Interviewer: How can a small protein grip a helical surface where charged and polar side chains sit beside an exposed hydrophobic patch? That is the problem posed by this ABM domain-containing protein from Porphyromonadaceae.

The target is: MIRINVALRVKLENKEKLIEVLRELAVKSRQENGCIGYDIFSNMMEPDRLEIIETWANADVLETHRNTEHFIRLVPQMIALSEEKTTDKFTYEVI

The starting 88-residue minibinder is: QLEEEFEEFLEELEEELEEFVEEDEPFIRAFFKVSKELFEFLKKEFPGEKYINFKGKKLLLEFNYEEIPVGDKVSYVVVVKIELIENQ

Co-folded model of the target and the binder:
């Protein structure tokens, strides 16, 4: 399985719009084959931080995800609305 | 100013290329927020696809240009799809 953690920092004036973009991205991504989880988190301690936690069955479904209409359309909007973005990728097996 | 920003863009793109080659993925998309001036320059100089050789690998770079409204302003986002064509 593949875990992707995306950490975002956003100016508070843009936060509502960013959340709107992320909601659509999450709803459409959850409908994809091989999407095990796609969750958006607001940081309770830091109001200008959001996280996306993604779980994908394998590399092939993740490749398909990165070529979807919603990924190609919405990810540039996420980038434009964010001040910072970091991404961590983990390949793992549940034990 | 444009020259300096363009050099910074090239450094950032090279970092993405190095990471791409090291991670052994079939492709990635790299995203760059740039000034309007650099956006228009890149759009003229790199209007589509470009083949390169990087660290023994043949790569295809596909440039896409997005103007994104952010409040009453526009953010200029360059999207570079980096794809492995063949391993050398």
């Amino acid at each position: 399985m593949i875990r992707i953690n995306v950490a975002l920092r956003v100016k508070l004036e843009n936060k509502e719009k960013l959340i709107e973009v992320l909601r659509e991205l999450a709803v459409k991504s959850r409908q994809e084959n091989g999407c095990i989880g796609y969750d958006i988190f607001s940081n309770m301690m830091e109001p200008d931080r959001l996280e996306i936690i993604e779980t994908w069955a394998n590399a092939d479904v993740l490749e398909t995800h990165r070529n979807t209409e919603h990924f190609i359309r919405l990810v540039p909007q996420m980038i434009a609305l964010s001040e910072e973005k970091t991404t961590d990728k983990f390949t793992y097996e549940v034990i | 100013q444009l020259e300096e920003e363009f050099e910074e863009f090239l450094e950032e793109l090279e970092e993405e290329l190095e990471e791409f080659v090291e991670e052994d993925e079939p492709f990635i998309r790299a995203f760059f927020k740039v000034s309007k001036e650099l956006f228009e320059f890149l759009k003229k100089e790199f209007p589509g696809e470009k083949y390169i050789n990087f660290k023994g690998k043949k790569l295809l770079l596909e440039f896409n240009y997005e103007e994104i409204p952010v409040g009453d302003k526009v953010s200029y986002v360059v999207v570079v799809k980096i794809e492995l064509i063949e391993n050398q």

Designer: It has to satisfy polar groups while covering nonpolar ones, here mainly with a β-sheet and a loop. Every structure and binding effect we discuss is computed, not measured. Changes are always in the binder, and the contact partners we name belong to the target.

Interviewer: Loop residue Glu25 forms salt bridges with Arg66 and Lys89. Arg29, on the first strand, hydrogen-bonds to Asn67 and the Arg66 backbone and rests on Phe71 and Ile72. What is your verdict on p.Glu25Leu/p.Arg29Tyr?

Designer: Unfavourable; predicted binding falls sharply. Leu25 touches Glu63, Tyr29 keeps only Ile72, and the binder's Phe27 loses Glu63 and Arg66. The polar links probably go without adequate replacement.

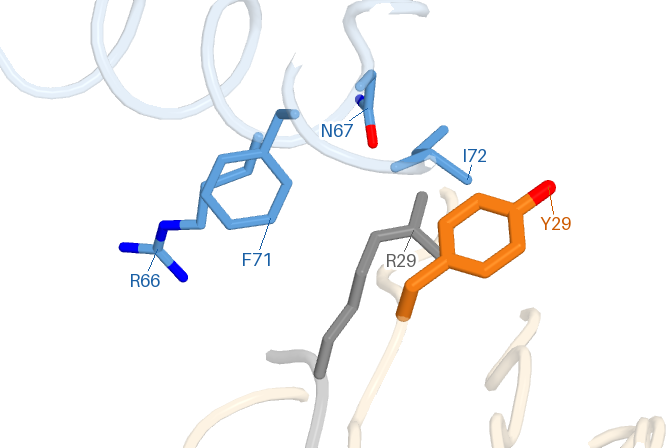
p.Arg29Tyr beside target Arg66, Asn67, Phe71 and Ile72, with the old side chain gray, the new one orange and the target blue. Here and below, any dashes link polar atoms that lie close in one sampled model; the discussion ignores those that don't recur across predictions.

Interviewer: Phe27 lies against Glu63, Arg66 and Asn67; third-strand Ile68 against Pro76, Gln77 and Ala80; and Lys81 grazes Asn67. My colleague expects p.Phe27Gly/p.Ile68Leu/p.Lys81Ser to bind more poorly than the start. Is that so?

Designer: Yes, the prediction agrees. Leu68 keeps the same partners, but Gly27 only brushes Arg66 and Ser81 makes no lasting contact. Glycine may cost both packing and strand stability.

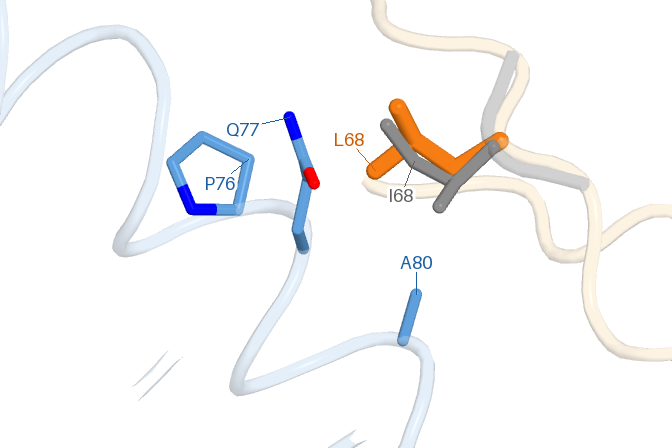
p.Ile68Leu with target Pro76, Gln77 and Ala80.

Interviewer: Lys33, further along the first strand, touches Ile79 and Ala80 and hydrogen-bonds to the Ser82 backbone. Pair it with Phe27 in p.Phe27Met/p.Lys33Phe: does binding drop?

Designer: Yes, steeply in the prediction. No reliable bound arrangement emerges, so contacts cannot explain it, though phenylalanine could not supply lysine's hydrogen bond.

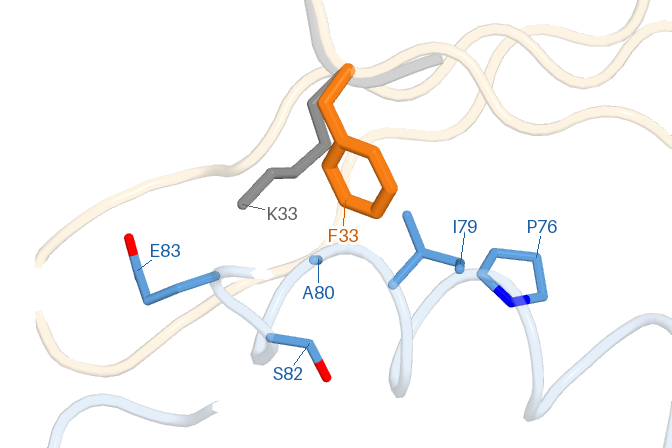
p.Lys33Phe, laid onto the earlier design's pose, near target Ile79, Ala80 and Ser82.

Interviewer: Ser75, on the fourth strand, touches Ala80, and Arg29 still holds Arg66, Asn67, Phe71 and Ile72. Does p.Arg29Glu/p.Ser75Asn bind more tightly?

Designer: No; modelled binding is much weaker. Asn75 stays on Ala80, and Lys33 gains a bond to that residue's backbone, but Glu29 hardly reaches Arg66 or Phe71. Shorter and charged, it probably replaces neither arginine's hydrogen bonds nor its packing.

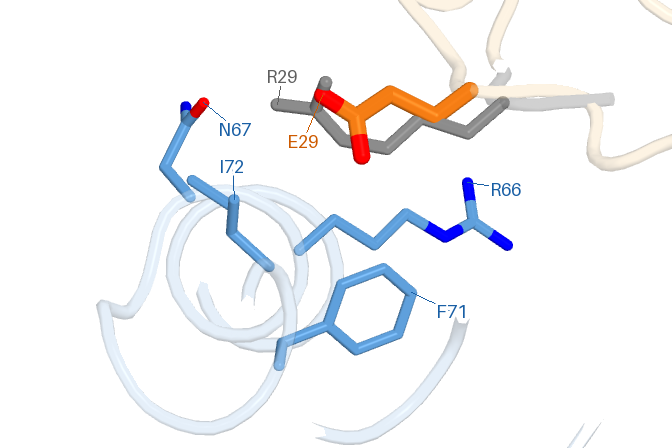
p.Arg29Glu with target Arg66, Asn67, Phe71 and Ile72.

Interviewer: Loop residue Pro26 rests on Glu63, next to Phe27 on Glu63, Arg66 and Asn67. Evaluate p.Pro26Lys/p.Phe27Thr/p.Arg29Tyr: better, worse or equivalent?

Designer: A far better binder by prediction, and the new running best. The Lys26 backbone hydrogen-bonds to Glu63, and the Thr27 backbone to Glu63 and Asn67. Tyr29 lies on Ile72, and Lys33 adds the Ala80 backbone bond, although Glu25 loses Lys89 and the binder's Lys73 nears the like-charged Lys11. Replacing proline frees a backbone NH, and threonine may allow a closer approach, but no single change can take the credit.

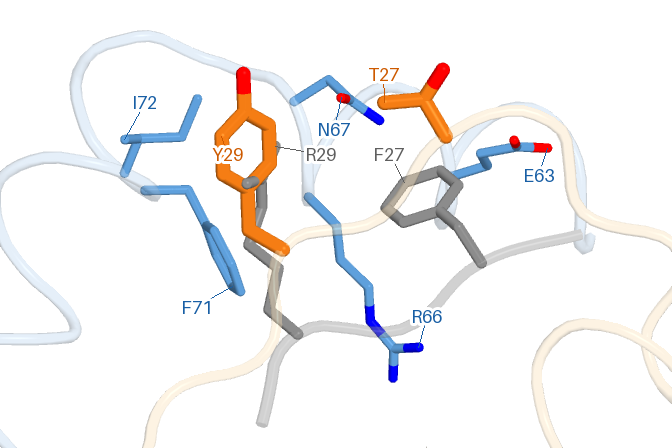
p.Arg29Tyr and p.Phe27Thr with target Glu63, Arg66, Asn67, Phe71 and Ile72.

Interviewer: In that design, first-strand Phe31 covers Phe71, Val75, Pro76 and Ile79. Lys33 touches Ile79 and bonds to the Ala80 and Ser82 backbones, while Val70 meets Ala80 and Leu81. Does p.Phe31Leu/p.Lys33Tyr/p.Val70Ile hurt binding?

Designer: Yes, the predicted harm is large, with no dependable placement on the target. Losing the central ring and the lysine together is a plausible cause, but there are no contacts to confirm it.

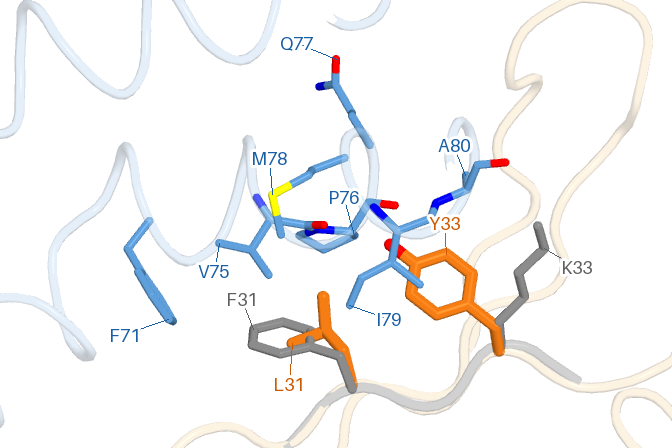
p.Phe31Leu and p.Lys33Tyr, laid onto the earlier design's pose, near target Phe71, Val75, Pro76, Ile79 and Ala80.

Interviewer: Glu19, in the binder's first helix, grazes Lys89; Ser75 touches Ala80; Lys33 has its backbone partners. Your verdict on p.Glu19Ser/p.Lys33Gln/p.Ser75Leu?

Designer: Strongly unfavourable, as computed. Again the complex is too uncertain to interpret. Leucine might crowd Ala80, but that is conjecture.

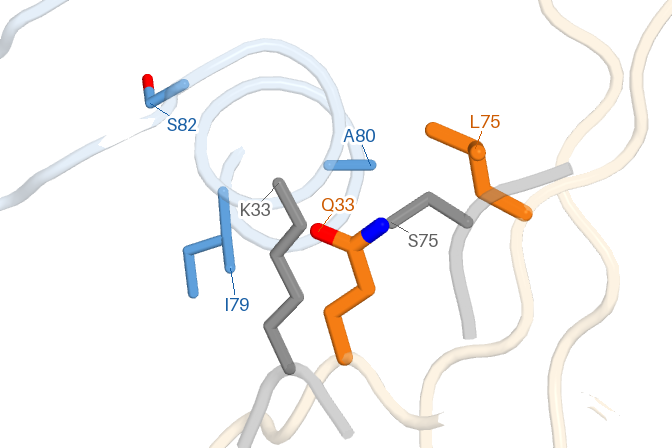
p.Lys33Gln and p.Ser75Leu near target Ile79, Ala80 and Ser82.

Interviewer: Thr27 bonds through its backbone and leans on Asn67, Tyr29 sits on Ile72, and Ile68 on Pro76 and Ala80. My colleague thinks p.Thr27Ala/p.Tyr29Ile/p.Ile68Leu binds more poorly than the running best. Your opinion?

Designer: Yes, it is predicted to be far poorer. Ala27 keeps the backbone bonds but not the Asn67 packing. Ile29 and Leu68 retain their partners, while the binder's Glu66 and Val77 leave Pro76. Several small losses of fit may add up.

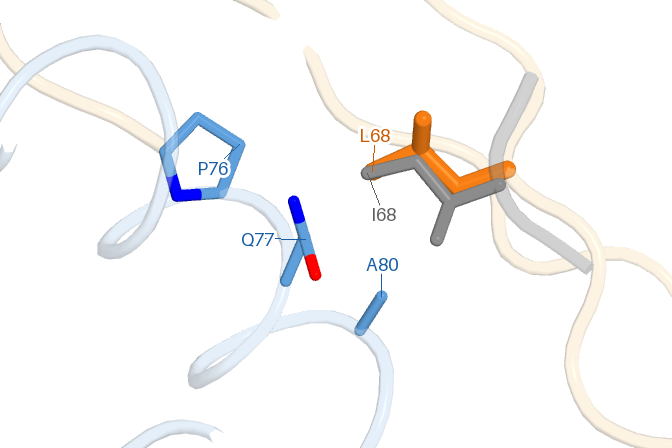
p.Ile68Leu with target Pro76, Gln77 and Ala80.

Interviewer: Glu25 pairs with Arg66, and Lys33 bonds to the Ala80 and Ser82 backbones. Judge the charge reversals p.Glu25Arg/p.Lys33Glu: does binding drop?

Designer: No, it holds about steady in the model, and the running best stays. Arg25 forms salt bridges with Asp60 and Glu63 and bonds to the Ala59 backbone. Glu33 keeps only Ile79. A gain at the acidic patch may offset the lost hydrogen bonds.

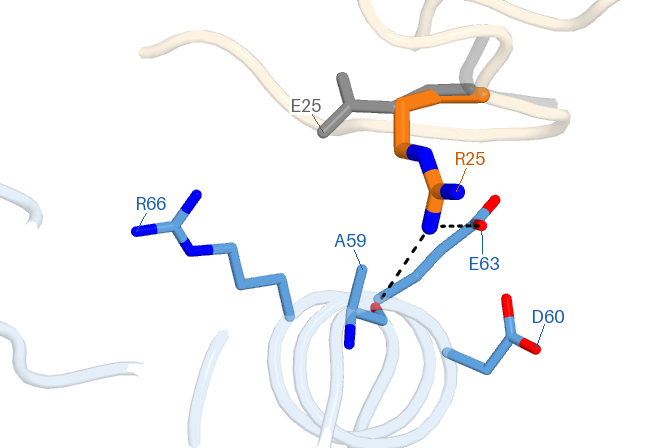
p.Glu25Arg with target Ala59, Asp60, Glu63 and Arg66.

Interviewer: Return to Thr27, on Glu63 and Asn67, and Ile68, on Pro76 and Ala80. Does p.Thr27Gln/p.Ile68Trp bind more tightly?

Designer: No, predicted binding is essentially unchanged, so neither is kept. Gln27 preserves the backbone bonds and adds another to Asn67, Trp68 also reaches Gln77, and Ser75 bonds to the Ala80 backbone. There seems to be room for larger side chains, but the extra contacts bring no evident benefit.

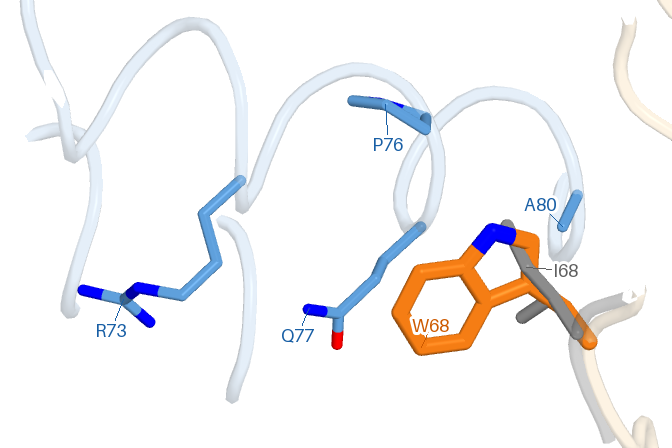
p.Ile68Trp with target Arg73, Pro76, Gln77 and Ala80.

Interviewer: What about amides in place of Glu25, with its Arg66 salt bridge, and Lys33, with its hydrogen bonds? Is p.Glu25Gln/p.Lys33Gln better, worse or equivalent?

Designer: A worse binder, by prediction. Gln25 rests on Glu63 and Gln33 on Ile79. The bonds to Ala80 and Ser82 disappear, this time without new salt bridges that might compensate.

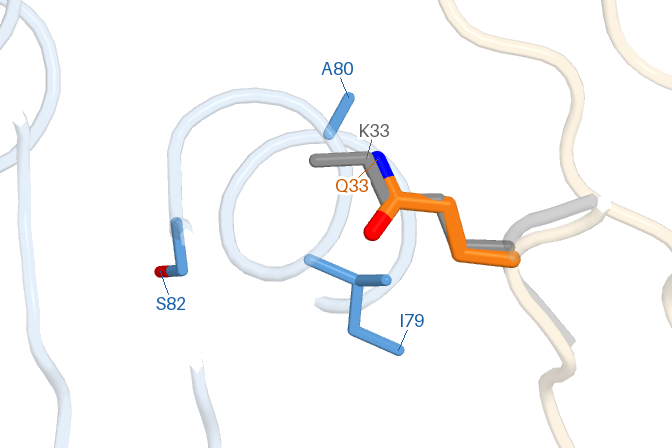
p.Lys33Gln with target Ile79, Ala80 and Ser82.

Interviewer: Tyr29 covers Ile72, and Lys33 spans Ile79, Ala80 and Ser82. Does p.Tyr29Val/p.Lys33Tyr hurt?

Designer: Yes, severely in the calculation, which finds no trustworthy way to dock it. Valine offers less surface and tyrosine lacks lysine's flexible reach, but either explanation is a guess.

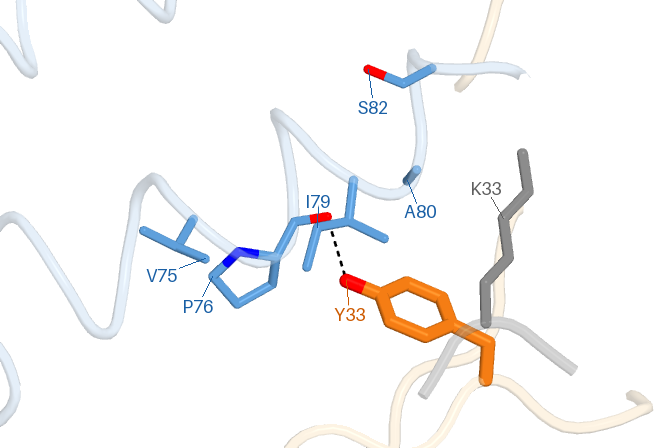
p.Lys33Tyr near target Pro76, Ile79, Ala80 and Ser82.

Interviewer: Helix residue Glu23 pairs with Lys89, and Phe31 covers Phe71, Val75, Pro76 and Ile79. What verdict for p.Glu23Trp/p.Phe31Trp?

Designer: Unfavourable; expected binding goes far down. Trp23 swaps the salt bridge for a backbone hydrogen bond to Lys89. Trp31 keeps the same neighbours, yet Lys33 loses its Ala80 bond and the binder's Val77 loses Pro76. The bigger ring may nudge the sheet away.

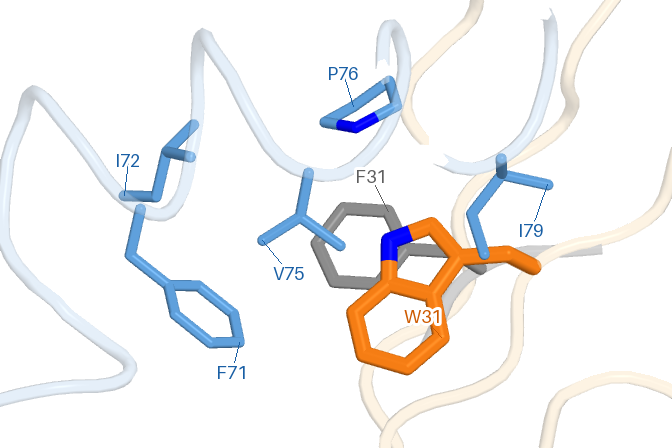
p.Phe31Trp with target Phe71, Ile72, Val75, Pro76 and Ile79.

Interviewer: With Tyr29 on Ile72 and Phe31 on that hydrophobic patch, my colleague expects p.Tyr29Lys/p.Phe31Tyr to bind more poorly. Do you agree?

Designer: Yes, much more poorly, as modelled. Tyr31 retains the patch, but Lys29 scarcely meets Ile72 and Thr27 lets go of Asn67. New salt bridges, Glu25 to Lys89 and Lys33 to Glu83, do not rescue it. Lost packing, or a hydroxyl in nonpolar surroundings, may be responsible.

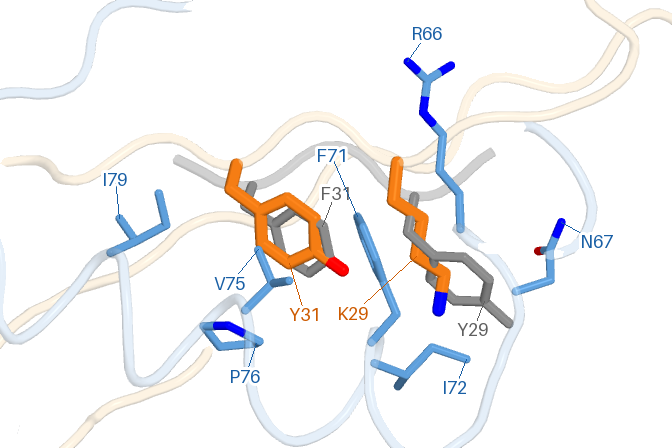
p.Phe31Tyr and p.Tyr29Lys with target Asn67, Phe71, Ile72, Val75, Pro76 and Ile79.

Interviewer: Glu25 still pairs with Arg66, while second-strand Ile52 has no stable target contact. Judge p.Glu25Leu/p.Ile52Val: does binding drop?

Designer: No, predicted binding climbs, and this becomes the running best. Leu25 lies against Glu63, and Val52 stays off the interface. Removing a negative charge near Glu63 may help, though Val52 could act indirectly. Leu25 and Tyr29 fared badly together beside Pro26 and Phe27, so their value seems to depend on their neighbours.

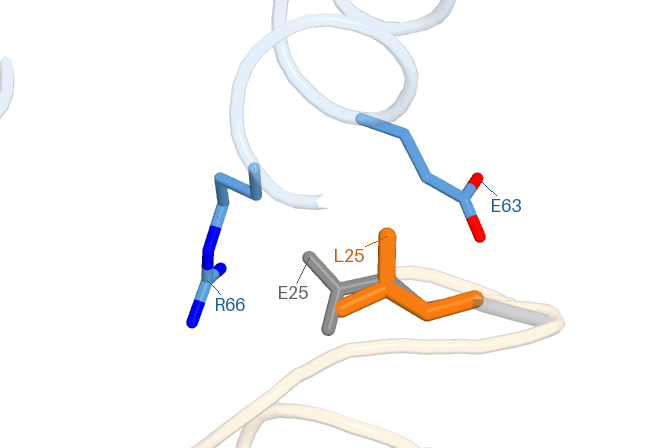
p.Glu25Leu with target Glu63 and Arg66.

Interviewer: Now Glu19 forms a salt bridge with Lys89, first-strand Ile28 touches Arg66, and Lys33 keeps its backbone partners. Does p.Glu19Asp/p.Ile28Tyr/p.Lys33Phe bind more tightly?

Designer: No; computed binding is weaker. Asp19 and Glu23 both lose Lys89, and Tyr28 only skims Arg66 and Asn67. Phe33 lies on Pro76, Ile79 and Ala80 without hydrogen bonding, Phe31 shifts from Ile79 to Ile72, and Thr27 loses its Glu63 bond. The added packing apparently cannot repay those losses.

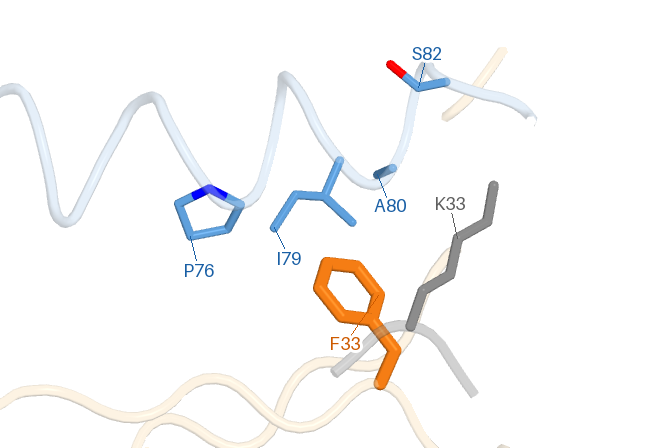
p.Lys33Phe with target Pro76, Ile79, Ala80 and Ser82.

Interviewer: Take Glu19 on Lys89, Tyr29 on Ile72, and Val70 on Ala80 and Leu81. How do you evaluate p.Glu19Ala/p.Tyr29Trp/p.Val70Ile?

Designer: Equivalent in the prediction, and not carried forward. Ala19 gives up the salt bridge, Ile70 keeps the same partners, and Trp29 holds Ile72 while adding packing and a hydrogen bond with Asn67. Either the salt bridge matters little or tryptophan makes up for it.

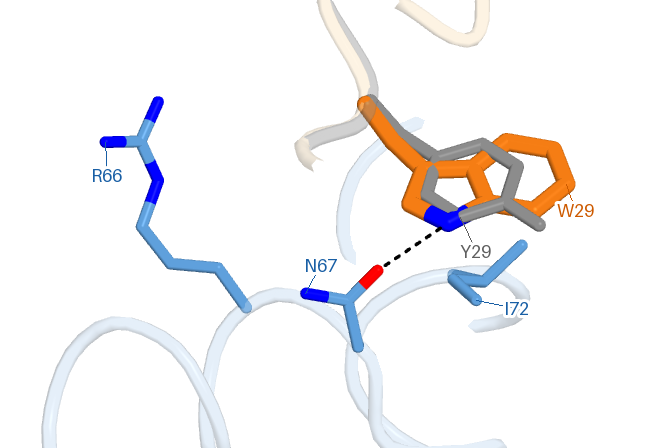
p.Tyr29Trp with target Arg66, Asn67 and Ile72.

Interviewer: Helix residue Glu16 just brushes Arg66, and Phe31 covers Phe71, Val75, Pro76 and Ile79. Does p.Glu16Arg/p.Phe31Val hurt?

Designer: Yes, it hurts predicted binding. Arg16 finds no steady partner and Glu19 loses Lys89. Val31 reaches only Pro76 and Ile79, although the binder's Val77 and Val79 pick up Ala80 and Pro76 respectively. Valine is probably too small to cover the patch.

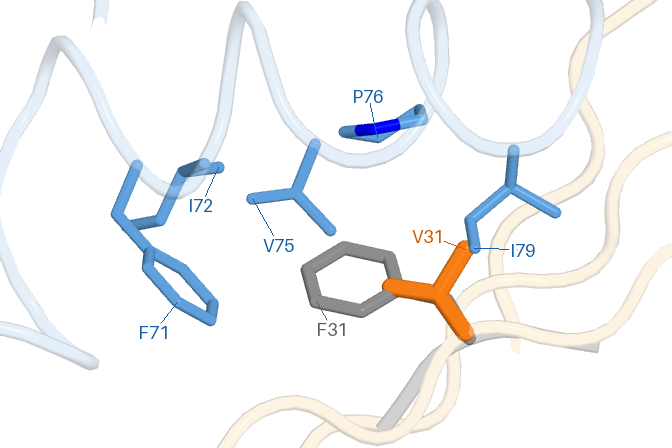
p.Phe31Val with target Phe71, Ile72, Val75, Pro76 and Ile79.

Interviewer: Which design is best overall?

Designer: The one carrying p.Glu25Leu/p.Pro26Lys/p.Phe27Thr/p.Arg29Tyr/p.Ile52Val. Its interface is confidently modelled, and its predicted binding is far better than the start's.

Its sequence is: QLEEEFEEFLEELEEELEEFVEEDLKTIYAFFKVSKELFEFLKKEFPGEKYVNFKGKKLLLEFNYEEIPVGDKVSYVVVVKIELIENQ

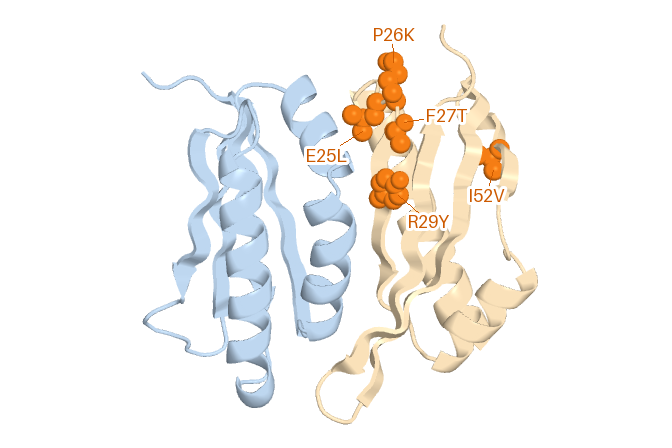
The whole final complex, target pale blue and binder pale orange, with side chains that differ from the start as orange spheres.

Interviewer: So what does this target want from a binder?

Designer: The predictions favour a backbone at binder positions 26 and 27 that can hydrogen-bond to the target's Glu63 and Asn67, with lysine at 26 and threonine or glutamine at 27. In that setting, leucine suits 25 and a large aromatic suits 29, over the target's Ile72. Phenylalanine at 31 covers the hydrophobic patch, and lysine at 33 reaches the target backbone at Ala80 and Ser82. Nonpolar side chains at 68 and 70 rest around the target's Ala80, while the binder's Glu19 and Glu23 meet its Lys89.

They discourage glycine or alanine at 27, small or charged replacements for Tyr29, and aromatics at 33, and every design replacing Phe31 fares worse. Since the changes come in groups, these preferences are inferences, best applied with the neighbouring residues in mind.